The target was a PilZ domain-containing protein from Thalassoglobus, shown here as what may be a single domain of it: MSSSSKSTSETSTPVCRRKGERSPLPVEVKILVAERAISGIVRDVTMDTKGGGHAIGISLMHFEPLSVDSEYVCQTVTQVKQLPGEFKVQVRWCRYFEDEAFVSGGIIQ

The starting design was a 68-residue minibinder: MKKIVDFGNYILRIISFPKAVVYILESKETKEPVFFLKKRGSKKIKALPNSTEEEIKEYLKVLKKILQ

Predicted starting complex, target first:
Amino acid sequence: MSSSSKSTSETSTPVCRRKGERSPLPVEVKILVAERAISGIVRDVTMDTKGGGHAIGISLMHFEPLSVDSEYVCQTVTQVKQLPGEFKVQVRWCRYFEDEAFVSGGIIQ
Amino acid sequence: MKKIVDFGNYILRIISFPKAVVYILESKETKEPVFFLKKRGSKKIKALPNSTEEEIKEYLKVLKKILQ
Repeated sequence: MSSSSKSTSETSTPVCRRKGERSPLPVEVKILVAERAISGIVRDVTMDTKGGGHAIGISLMHFEPLSVDSEYVCQTVTQVKQLPGEFKVQVRWCRYFEDEAFVSGGIIQ
Repeated sequence: MKKIVDFGNYILRIISFPKAVVYILESKETKEPVFFLKKRGSKKIKALPNSTEEEIKEYLKVLKKILQ
């Protein structure tokens, strides 16, 4: 009887990211900057599929720049299931699009 | 300031800001939206570049029909 397999343990291979991690969520928000609020729109959220289905990432559109690595308190204008009414975002990137509009991405704290 | 238009296989959300209007057109089938920005006083509508050119062209055709 020949020896059993020389099967290698599966090593990690690059795997396509799960499509369902990103969830479009076009809702209005207020982004608190210092002592004022600027208006914006959530574009999408990234849901934590391991930790019970709460949002861990977010993409925003807004009309003033935000500082990378800074934290901002955000308040949803309309109640939605995926986000608390108030939450904190650490901005990871911010870029200008056009017509005074900016797009940012960040981590929900 | 928010308006919602149901049009065929799409839902359009319109969010007005002091200097611009954002059109968010979502397919009911895929649930994927395309965001469009229009500066007040301009006739140009610009799509955010997070979708393919083909998707943007199709969505823009639909948006224009709704806005006629």

The site lay mostly on the target's strands. It offered nonpolar side chains at P26, I41, M61, F63 and F97, with the basic R43 and R95 and the acidic E28, E98, D99 and E100 around them. The binder faced it with its second, third and fourth strands and nearby loops. All structures and binding effects here came from computation, not from measurement. Each step altered the baseline, meaning the best design up to that point.

The first step was F17L. On the binder's second strand, F17 had rested against the target's S39, I41 and F63. In silico, the variant's affinity declined relative to the baseline. Leucine kept I41 and F63 but no longer reached S39. Elsewhere, binder N50 gained a hydrogen bond to target R43, while binder L37 lost target M61. The smaller side chain probably covered this patch less well than a flat ring.

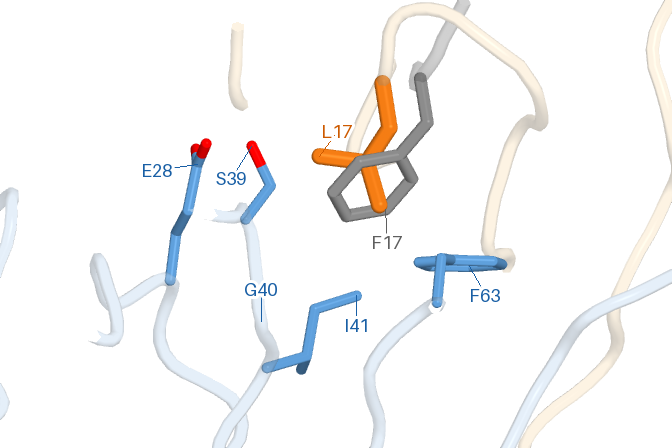
F17L beside target S39, I41 and F63, with the old side chain in gray, the new one in orange and target residues in blue. Dashes in these pictures mark polar contacts in a single prediction; a bond that most other predictions lack is treated as absent in the text.

The second change was K46Y, in a binder loop where the lysine lay against target F97 and E98 and formed a salt bridge with E98. The predicted effect was a looser hold on the target. Tyrosine touched F97, E98 and D99, but the salt bridge was gone, and binder R13 lost target P26. Beside an acidic stretch, a positive charge was apparently worth more than extra surface contact.

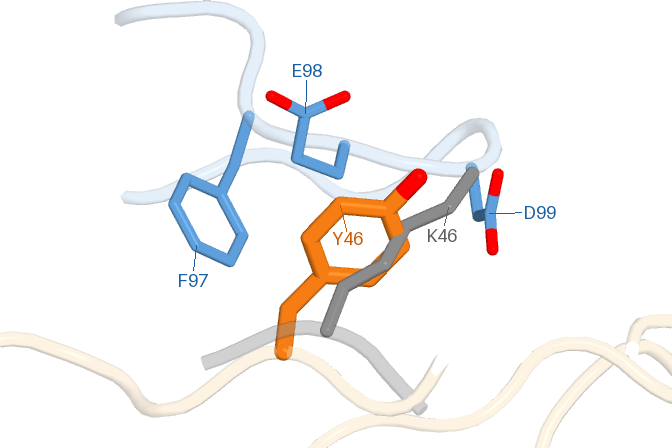
K46Y with target F97, E98 and D99.

The third step combined I15F, K31H and F35W. Binder I15, on the second strand, had touched target E28 and I41. On the fourth strand, K31 had only grazed target P24, and F35 had met P26 and R43. The way I read the prediction, the trio was a gain for binding, and it became the baseline. F15 added target V27, W35 added I41 and M61, and H31 stayed at the fringe, while binder L48 lost target R43. The larger rings plausibly filled the interface better, though no single change could be credited.

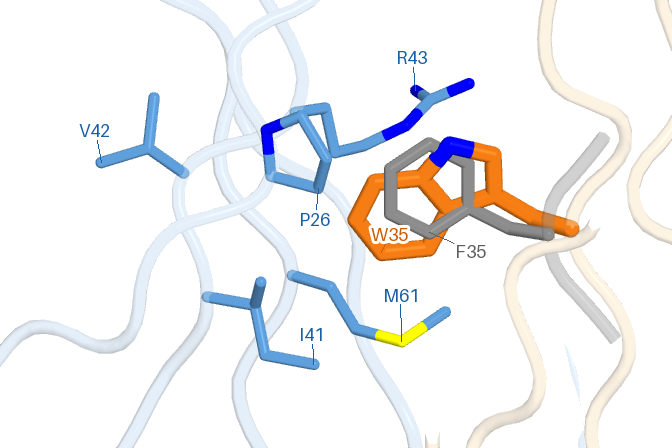
F35W among target P26, I41, R43 and M61.

Next came V22L, on the binder's third strand, where valine sat against target I41 and M61. Engineered into the baseline, it was predicted to loosen binding. Leucine kept both partners, but binder R13, F15 and W35 lost target P26, V27 and M61, respectively. The longer side chain may have crowded a snug spot and nudged its neighbors away.

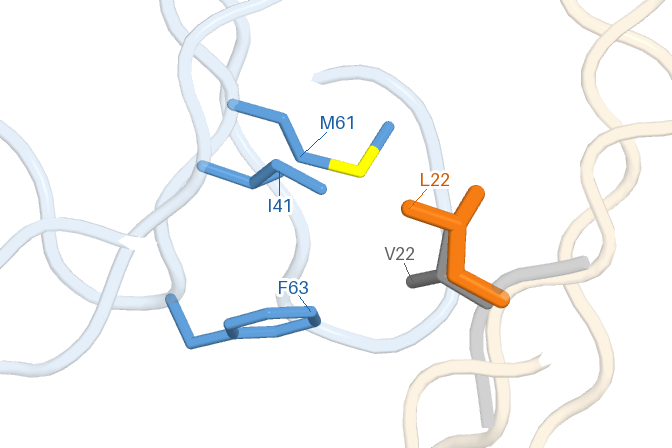
V22L facing target I41, M61 and F63.

The fifth step was L48R, replacing a binder loop leucine that touched target M61 and F97. With this change, the modelled binder gripped the target far worse. Arginine kept only F97, and a new salt bridge from binder K39 to target E100 did not compensate. A likely reason was that a positive charge had been placed near the target's own R43.

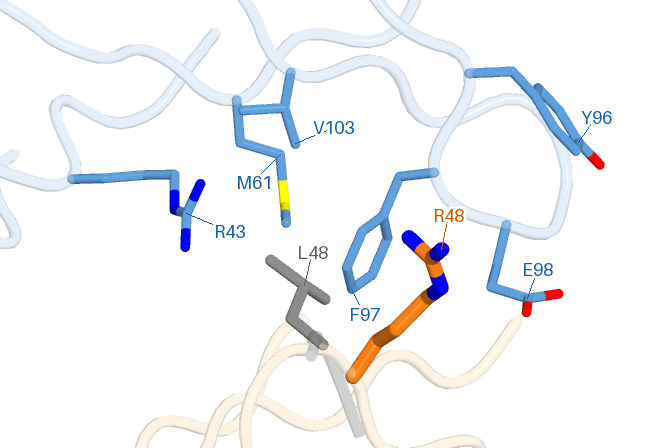
L48R with target R43, M61 and F97.

The sixth step, F17N, returned to the binder ring that spanned target S39, I41 and F63. Computed affinity fell below that of the baseline. Asparagine touched only F63, and binder W35 lost target P26. A short, polar side chain seemed a poor cover for this largely nonpolar patch.

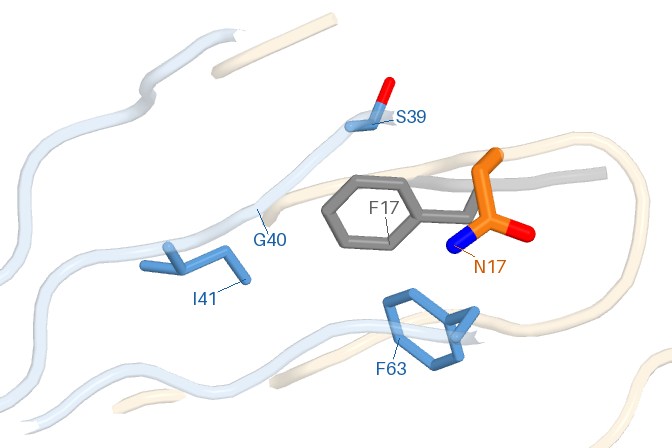
F17N near target S39, I41 and F63.

The seventh step made M1V, F17V and V22S together. Binder M1 had only brushed target E28, F17 had covered S39, I41 and F63, and V22 had met I41 and M61. The predicted hold on the target became much looser. V1 remained peripheral, V17 lost I41, and S22 scarcely reached either of valine's partners. Binder K46 also lost a salt bridge it had been making to target D99. Shrinking two side chains around I41 probably left a gap, although the changes could not be judged separately.

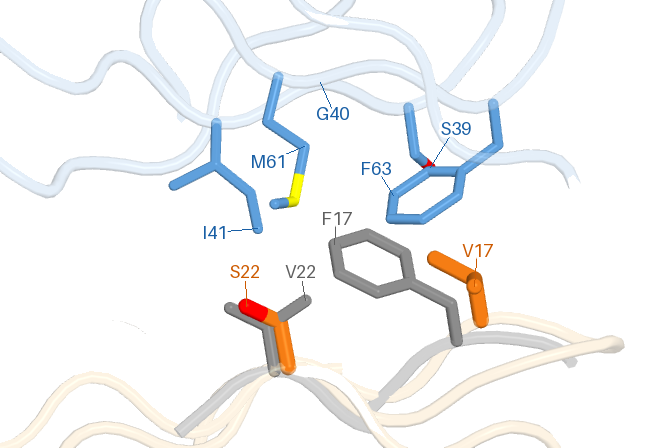
F17V and V22S with target S39, I41, M61 and F63.

The eighth step combined F15I, W35F and K46D. Binder F15 had touched target V27, E28 and I41, W35 had spanned P26, I41, R43 and M61, and K46 had paired with E98 and D99. As I read the model, this was a large loss for binding. I15 kept only I41, and F35 only P26 and R43, though binder L48 regained R43. D46 touched target F97 but put its negative charge close to E98 and D99. Both thinner packing and repulsion could have contributed.

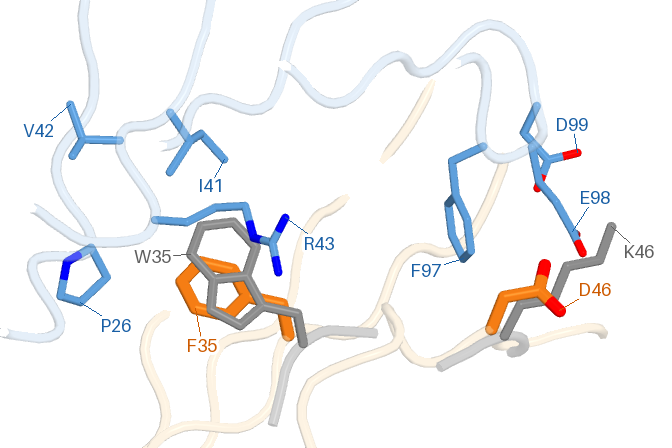
W35F and K46D with target P26, I41, R43, E98 and D99.

The ninth step introduced K19F, L37K and A47S. Binder K19, in a loop, had formed a salt bridge with target E100. L37, on the fourth strand, had lain against target F63, F97 and A101, and the loop residue A47 had just skimmed F97. Built into the baseline, these changes were predicted to loosen binding greatly. The model could not place the variant reliably on the target, so there were no new contacts to interpret. Removing a salt bridge and putting a charge on a nonpolar patch were both possible causes.

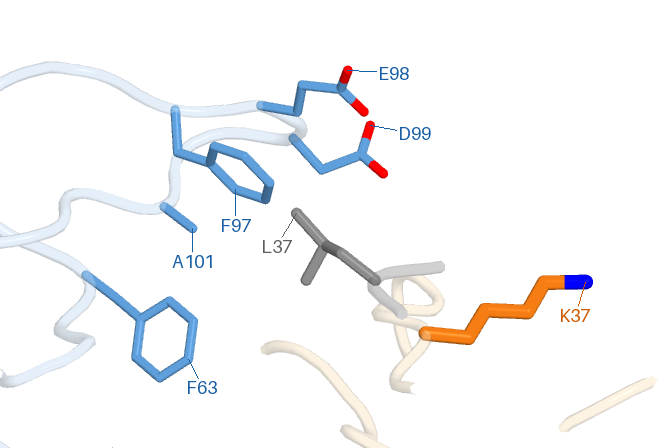
L37K near target F63, F97, E98, D99 and A101.

The tenth change was F17Y, again at the binder position facing target S39, I41 and F63. With it, the binder was expected to grip about as well as before, and the baseline kept F17. Tyrosine preserved those contacts and added a hydrogen bond to target E28, while binder F15 lost target V27 and binder L37 lost F63. Set beside leucine and asparagine, this suggested that the aromatic ring mattered and the hydroxyl brought no net benefit.

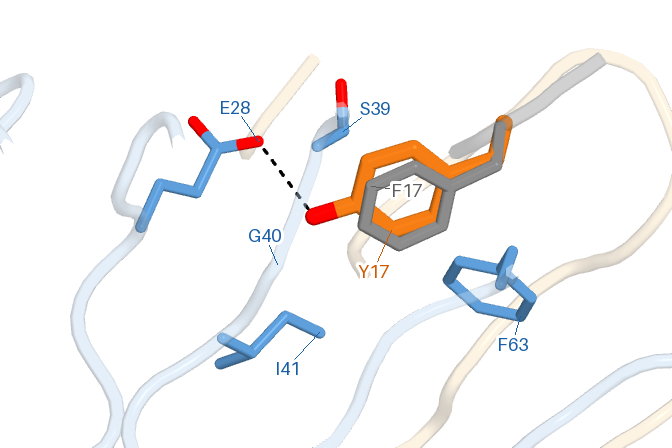
F17Y with target E28, S39, I41 and F63.

The eleventh step was F15L, at the binder ring lying across target V27, E28 and I41. In silico, affinity dropped far below the baseline's. Leucine held on to I41 alone. Being nonpolar was apparently not enough here, and the ring's reach toward V27 and E28 seemed to count.

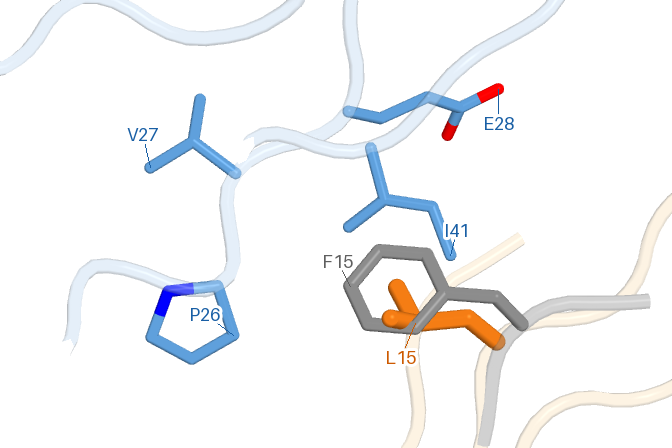
F15L beside target P26, V27, E28 and I41.

The twelfth change, F15N, replaced the same ring and its contacts with target V27, E28 and I41. The computed hold on the target was much looser. Asparagine, like leucine, touched only I41. That a polar and a nonpolar replacement fared alike pointed to size and shape as the likely requirement.

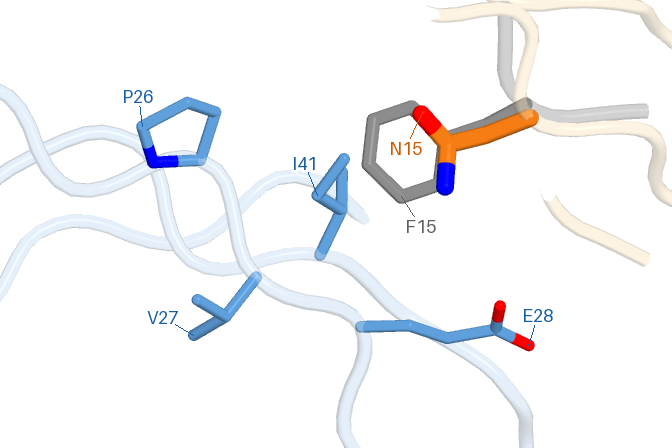
F15N beside target P26, V27, E28 and I41.

The thirteenth step was L48D, at the binder leucine that rested on target M61 and F97. To my eye, the prediction showed a gain for binding, and this variant became the baseline. Aspartate gave up M61, kept F97 and formed salt bridges with target R43 and R95. The interface shifted too: binder W35, L37 and N50 gained target F97, E98 and R95, respectively, while binder K19 lost its bridge to E100, and binder I24 and W35 slipped away from P26. Taken with L48R, this suggested that the target's arginines favored an opposite charge here.

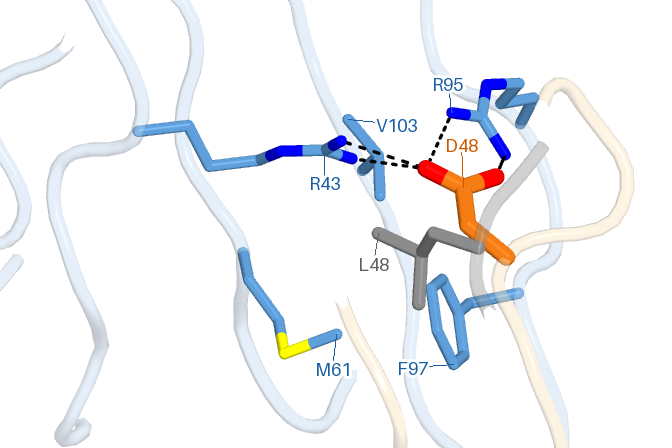
L48D with target R43, M61, R95 and F97.

The fourteenth step made L37K on its own, where the binder leucine now touched target F97 and E98. Introduced into the baseline, it was predicted to weaken binding sharply. Lysine touched F97 and A101, hydrogen-bonded to the backbone of E98 and formed a salt bridge with D99. However, binder W35 lost target F97, and binder D48 and N50 both lost R95. The new polar contacts seemed to come at the expense of more valuable ones nearby.

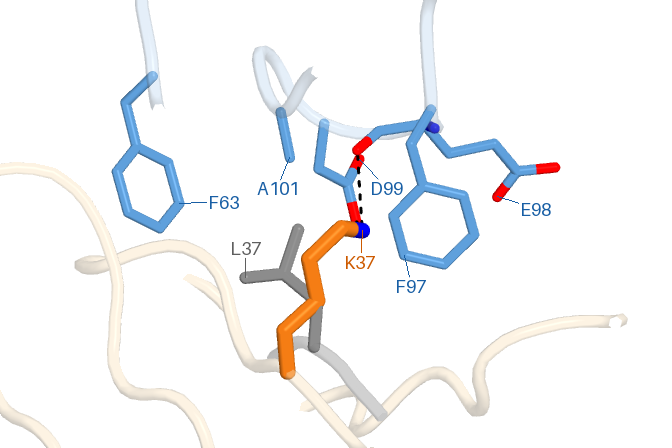
L37K with target F97, E98, D99 and A101.

The fifteenth change was E32Y, at a position on the binder's fourth strand that made no lasting contact with the target. With it, the modelled binder gripped far worse. Tyrosine found no stable partner either, and the only contact lost was between binder N50 and target R95. The contacts did not explain a drop of this size.

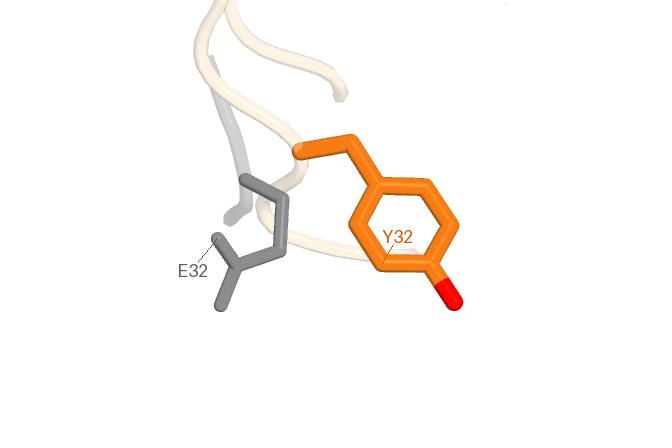
E32Y, with the old binder laid onto the new pose and no target residue near enough to draw.

The sixteenth step combined F15L, I24M and K46E. Binder F15 now touched target P26, V27 and I41, binder I24 on the third strand only grazed P26, and K46 formed a salt bridge with target E98. Computed affinity fell far below the baseline's. No dependable bound arrangement emerged, so the new contacts were unknown. F15L had already been costly alone, and glutamate beside the acidic stretch may have added repulsion, but the part played by I24M could not be separated out.

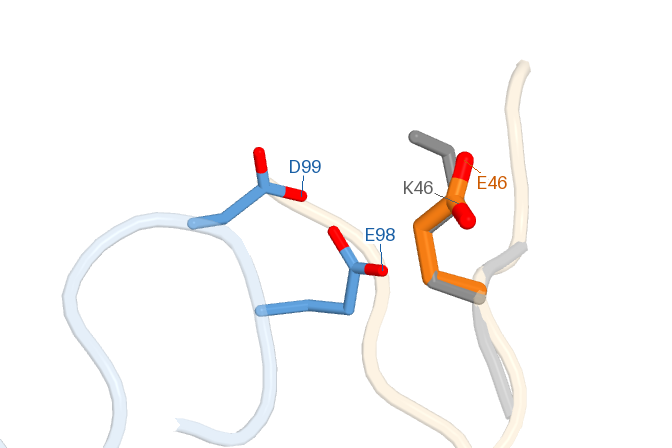
K46E near target E98 and D99, with the variant laid onto the earlier design's pose.

The seventeenth change was I24V, shortening the binder isoleucine that made only glancing contact with target P26. The predicted hold on the target was tighter, and the change was kept. Valine settled against P26, and binder W35 regained its own contact there. Removing one carbon may have let the strand sit closer to the proline.

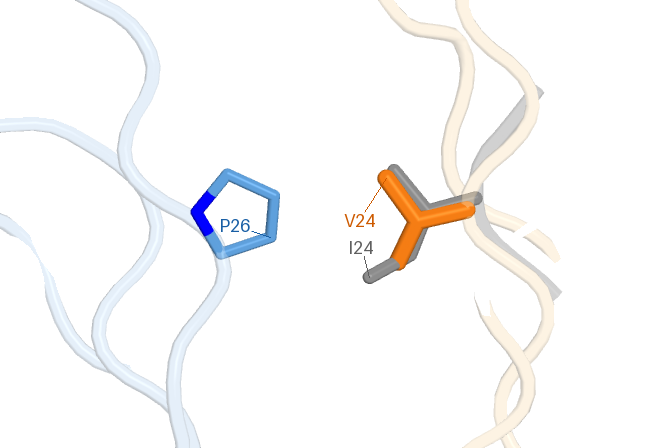
I24V beside target P26.

That variant was the best design overall, carrying I15F, I24V, K31H, F35W and L48D. It was predicted to bind far better than the start, with a confidently modelled interface.

Its sequence was: MKKIVDFGNYILRIFSFPKAVVYVLESKETHEPVWFLKKRGSKKIKADPNSTEEEIKEYLKVLKKILQ

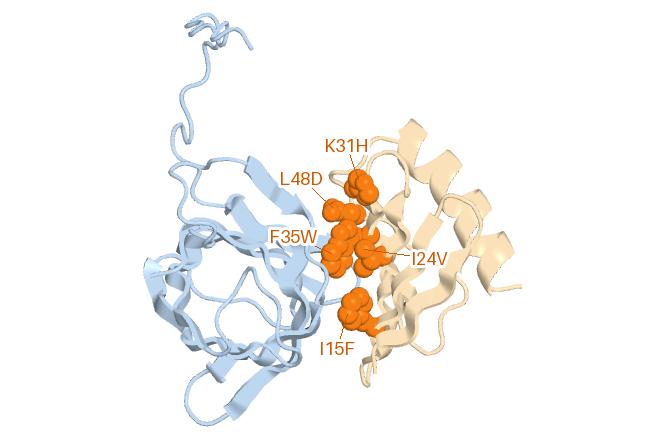
The final complex, with the target in pale blue, the binder in pale orange and side chains that differ from the start as orange spheres.

The predictions favored a binder that covered the target's nonpolar surface with aromatic rings. These were phenylalanine at binder position 15, across target P26, V27, E28 and I41, and phenylalanine or tyrosine at 17, over S39, I41 and F63. W35 spanned target P26, I41, R43, M61 and F97, although its benefit was never isolated. Alongside the rings, the predictions preferred compact valines at binder positions 22 and 24, and leucine at 37 against target F97.

They also favored matched charges, with aspartate at binder position 48 for target R43 and R95, and lysine at 46 for target E98 and D99. They argued against smaller side chains at 15 or 17, leucine at 22, lysine at 37, arginine at 48, giving up the positive charge at 46 and, for unexplained reasons, tyrosine at 32. A new hydrogen bond or salt bridge was no guarantee of tighter predicted binding when neighboring contacts were lost along the way.